The target is a metal-binding protein from unclassified Bacillota.

Target sequence: MEIFLPDLKVRAGEAASYIFNEKLSECYDDFPDGGNLKLDVSACYRGNSVMISGSLEVEAPAVCSRCLTTFTHYFASEFSDVFTVSKSVPDEETAYALALEIAETMTVKGDYLYLDEYIRQMIILAQEYSPLCRPDCKGICAGCGADLNYESCRCKEKEQAVDVRLLKLKEFGLDN

Starting minibinder sequence: MDREGIEFALETQAKSRGYDPFSLARLVALGVRRARDPRAFLETAIEVAEGMNPELAERLRRLQ

All structures and effects on binding described here were computed, not measured.

The first design was F22R+N53D. In the binder's second helix, F22 lay against target A95 and Y96, while the loop residue N53 had no steady contact. Predicted binding stayed about the same. R22 only grazed target E101 and D53 made no lasting contact, suggesting that the aromatic ring was dispensable. The starting sequence remained the template, the best design so far.

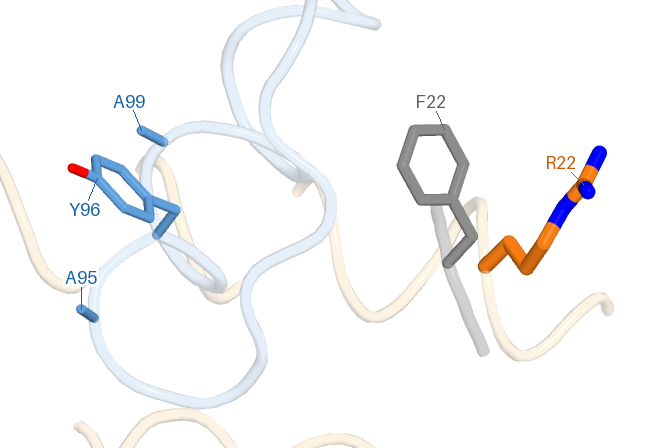
F22R near target A95, Y96 and A99, with the old side chain gray, the new one orange and target residues blue. Each close-up shows one of several predicted models, with close polar atoms joined by dashes; only those that persist from model to model count as bonds in the text.

R26K+G31E changed the second helix, where R26 rested on target Q121 and G31 brushed L125. The pair was predicted to weaken binding greatly, and the binder could not be placed reliably. A glutamate may fit poorly beside a leucine, but either mutation could have been responsible.

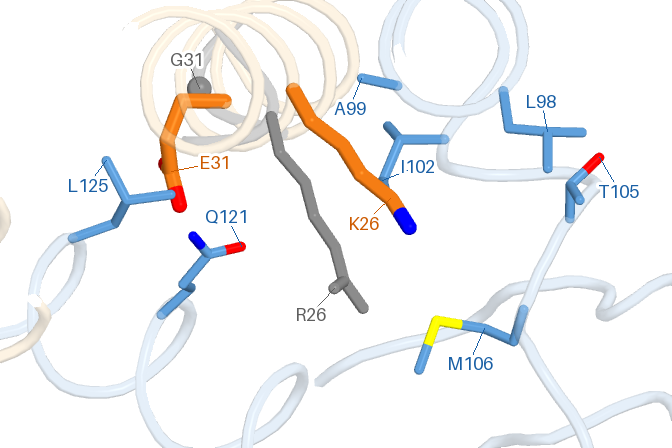
R26K+G31E overlaid on the template's pose, near target I102, Q121 and L125.

F22T removed the ring that met target A95 and Y96. It left predicted binding essentially unchanged and was not kept. Threonine made only glancing contact with target E101, again implying that position 22 contributed little.

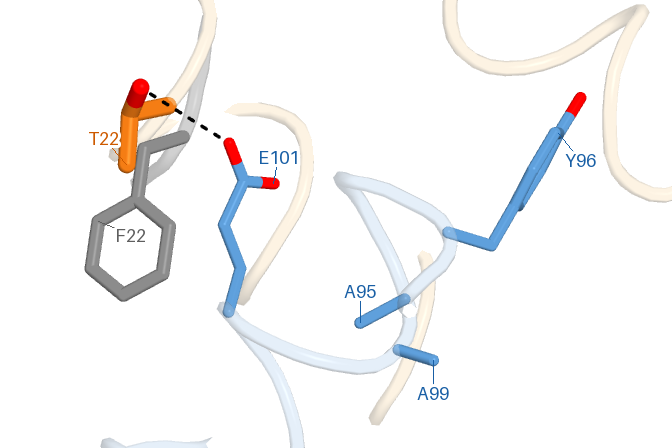
F22T near target A95, Y96 and E101.

Next came Q13D+S23L. Q13, in the first helix, hydrogen-bonded to target R120 and touched I124, while S23, in the second, made a backbone hydrogen bond with Q121. This design was predicted to strengthen binding and became the template. D13 formed a salt bridge with R120 and a hydrogen bond with Q121, and L23 kept the backbone bond. Pairing a carboxylate with the arginine was a plausible source of the gain, though this design alone could not separate the mutations.

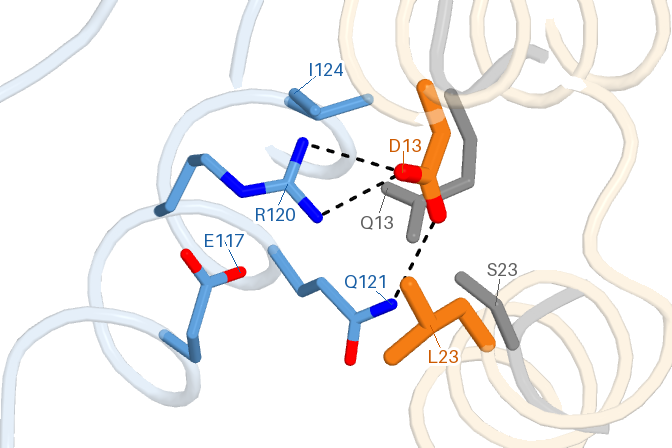
Q13D+S23L near target R120, Q121 and I124.

D2N+L27H altered a loop residue with no steady contact and a second-helix leucine that leaned on target Q121 and L125. Predicted binding weakened sharply, with no dependable placement of the binder. A polar ring replacing a hydrophobic contact seemed the likelier cause, although L27H was not tested alone.

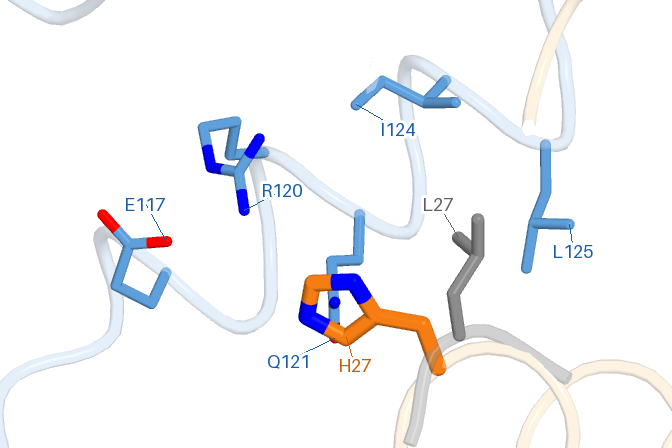
L27H overlaid on the template's pose, near target Q121, I124 and L125.

A29L enlarged a second-helix alanine that just reached target A99. The prediction was for much weaker binding, and the binder's position became uncertain. There may have been too little room for leucine.

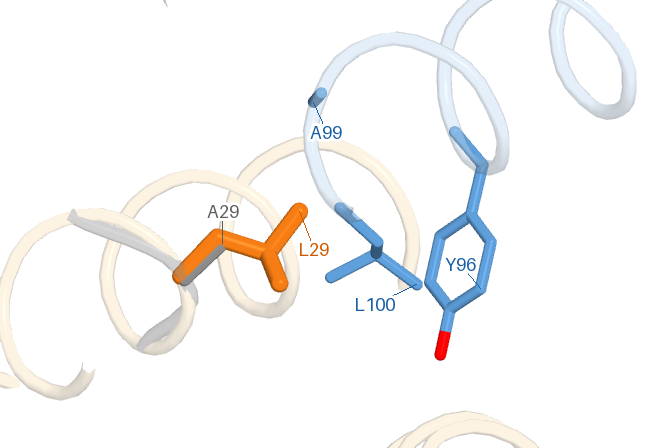
A29L overlaid on the template's pose, near target Y96, A99 and L100.

L60F changed a fourth-helix residue that had no lasting contact with the target. There was no appreciable effect on predicted binding, and the template stood. The phenylalanine also stayed out of the interface.

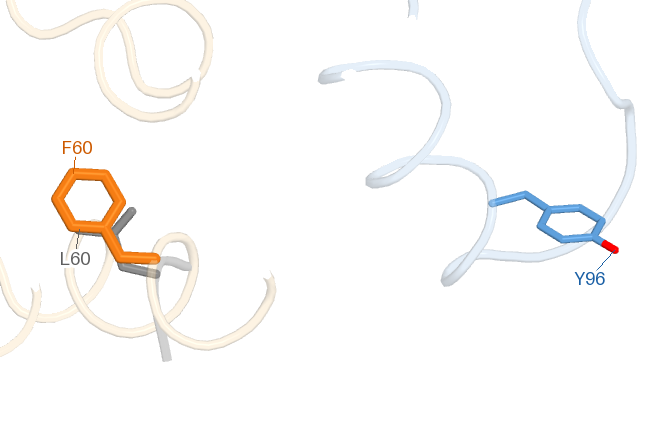
L60F with target Y96.

A9H replaced a first-helix alanine in light contact with target I124 and L125. It was predicted to weaken binding severely. Histidine pressed against both residues and hydrogen-bonded to the I124 backbone, but binder M1 lost its contact with L125, and binder D13 came near the like-charged target E117. The larger side chain probably disturbed the helix's seating, so that added contacts did not mean a better fit.

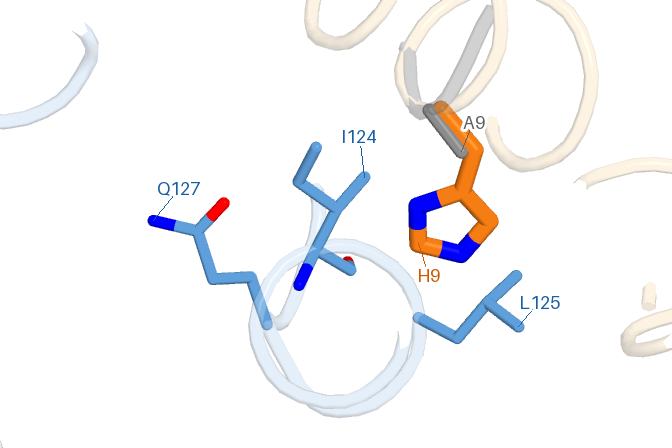
A9H near target I124, L125 and Q127.

L23S restored the original serine where leucine had made a backbone hydrogen bond with target Q121. Predicted binding strengthened, and this became the template. S23 kept that bond and added hydrogen bonds to target R120 and Q121, which a leucine side chain cannot make. Only Q13D now differed from the start, so the earlier gain could be credited to the aspartate.

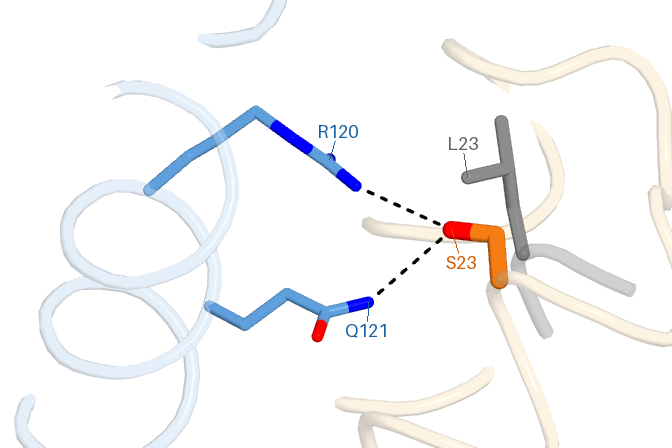
L23S beside target R120 and Q121.

In R17Y+L27M, the first-helix arginine being replaced had salt bridges with target D29 and E117 and lay against the like-charged R120, while L27 touched Q121 and L125. Much weaker binding was predicted. Y17 hydrogen-bonded to E117 but could form no salt bridges, whereas M27 kept the leucine's contacts and also reached target I124. This pointed to the lost positive charge, without clearing the methionine.

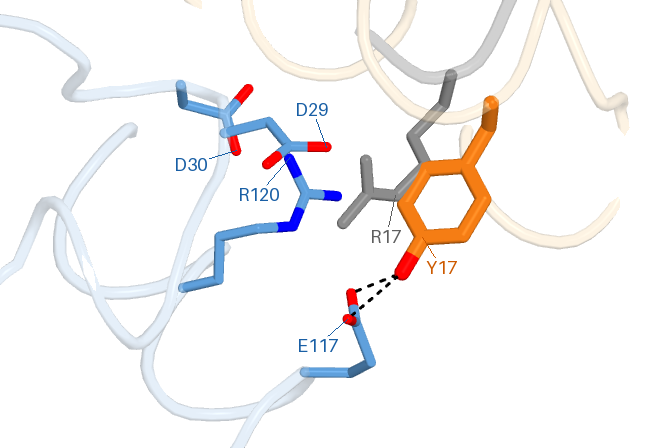
R17Y near target D29, D30, E117 and R120.

S23K replaced the serine that hydrogen-bonded to target R120 and Q121. It was predicted to weaken binding and was dropped. Like leucine, lysine retained only the backbone bond with Q121, and it also put a positive charge near R120. A small hydroxyl side chain appeared to suit this spot better than either larger one.

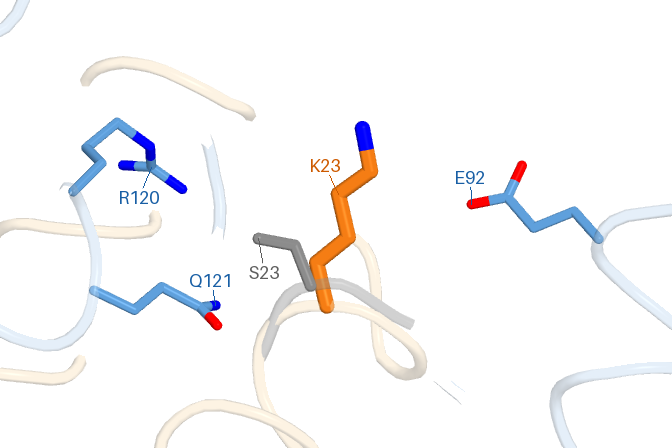
S23K near target E92, R120 and Q121.

T12V+F22R changed a first-helix threonine touching target I124 and the phenylalanine that by now rested on A99. Predicted binding was about level with the template, which was retained. Valine, similar in shape to threonine, preserved the I124 contact, and R22 settled against target E92 and A95. Position 22 once more looked tolerant.

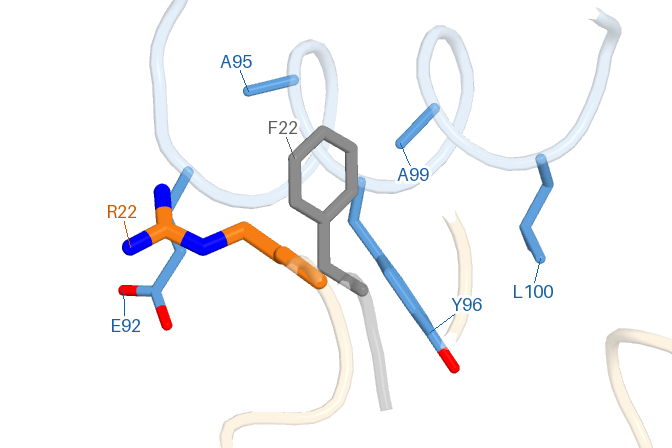
F22R near target E92, A95 and A99.

G31F put an aromatic ring on the glycine that skimmed target L125. A large loss of binding was predicted, and no trustworthy arrangement of the complex emerged. Since the design with glutamate here had fared similarly, lack of space was a simpler explanation than charge.

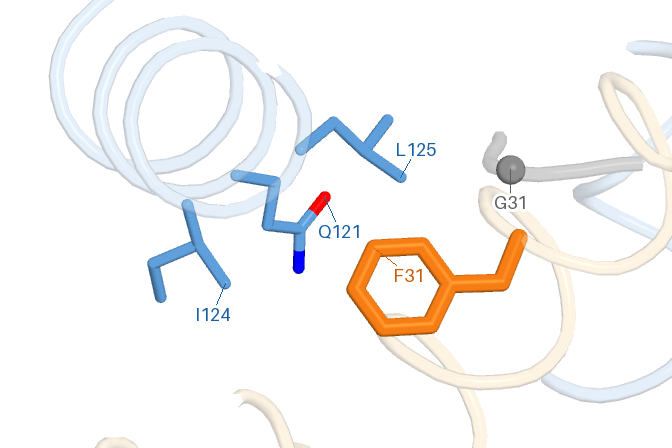
G31F overlaid on the template's pose, near target Q121, I124 and L125.

G5H+D13F altered the first helix, where G5 lightly touched target Y129 and D13 held its salt bridge with R120 and hydrogen bond with Q121. Together they were predicted to weaken binding greatly. H5 lay against Y129 and bonded to the target Q127 backbone, while F13 spread over R120, Q121 and I124. The salt bridge was gone, however, as were the side-chain hydrogen bonds of binder S23. Losing these polar links probably outweighed the added packing, though H5 may have contributed.

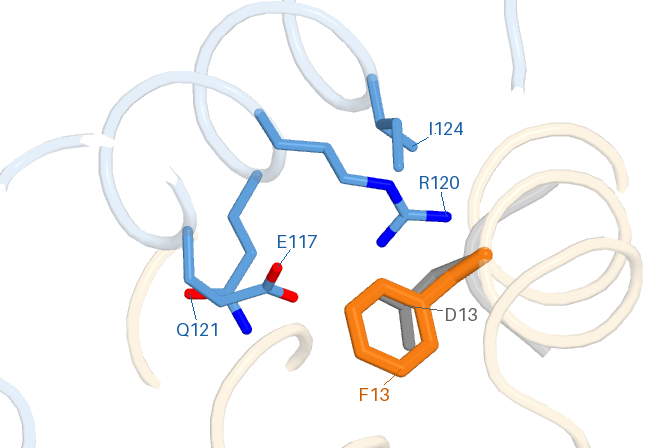
D13F near target E117, R120, Q121 and I124.

T12I enlarged the threonine next to target I124. Predicted binding hardly moved, so the mutation was not adopted. Isoleucine kept that contact and also reached target D30, suggesting that any of these branched side chains would serve.

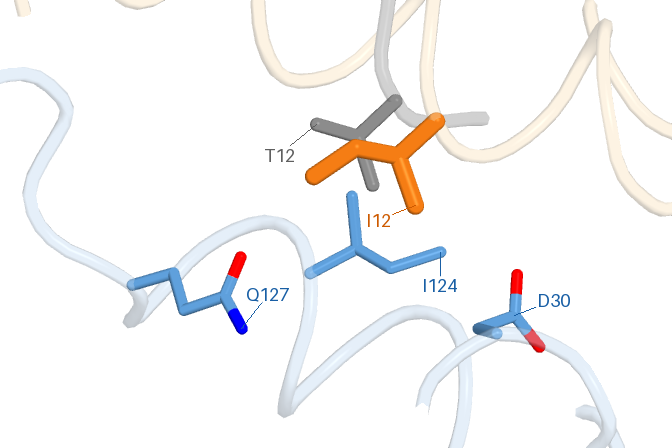
T12I near target D30, I124 and Q127.

E4D shortened a first-helix glutamate lying against target Y129. The predicted effect was negligible and the template stayed. Aspartate maintained the contact, so the extra length seemed unnecessary.

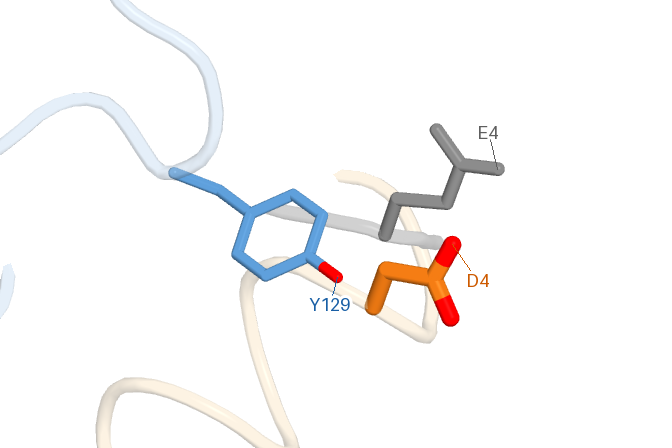
E4D beside target Y129.

L30F changed a second-helix leucine that in the template rested on target Y118. It was predicted to strengthen binding and was carried forward. The ring nestled among target I102, T105, M106, Y118, Q121 and M122, probably filling a largely hydrophobic pocket that leucine had left partly empty. The binder also shifted. Its T12 gained a hydrogen bond with target Q127, while the links from binder D13, R17 and S23 to target Q121, D29 and R120, respectively, were lost.

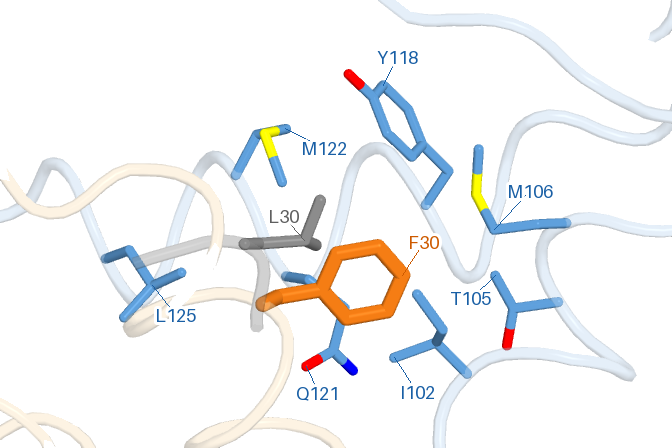
L30F among target I102, T105, M106, Y118, Q121 and M122.

That design was the best overall. It differed from the start by Q13D+L30F, had a confidently modelled interface and was predicted to bind far more strongly.

Final sequence: MDREGIEFALETDAKSRGYDPFSLARLVAFGVRRARDPRAFLETAIEVAEGMNPELAERLRRLQ

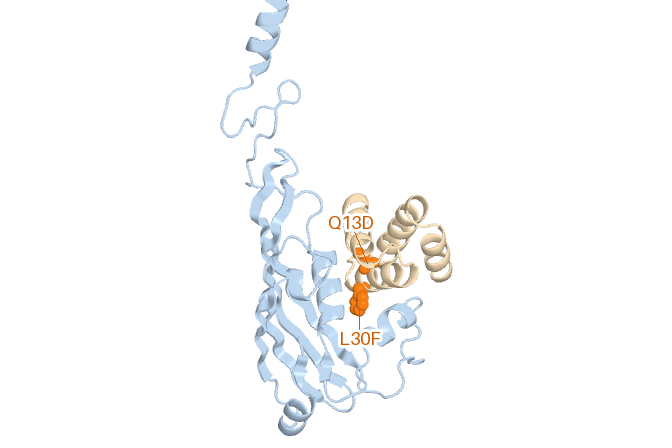
The final complex, with the target pale blue, the binder pale orange and the side chains that differ from the start as orange spheres.

For this target, the predictions favored a hydrophobic core contact with complementary charges beside it. Binder position 30 did best with an aromatic ring in the pocket around target I102, M106, Y118 and M122, and position 13 with an aspartate facing target R120. Serine was preferred over leucine or lysine at 23, although its hydrogen bond to R120 did not survive in the final complex. Binder R17, paired with target E117, and L27, against target I124 and L125, looked worth keeping, though each was changed only alongside another mutation. Binder F8, R33 and R34 also lined the interface but were never varied.

The predictions disfavored bulk at binder positions 9, 29 and 31, where alanine or glycine sat close to the target, and possibly at 5. They also went against designs that traded salt bridges for aromatic contacts. Positions 4, 12, 22 and 60 tolerated the substitutions tried but offered no predicted gain.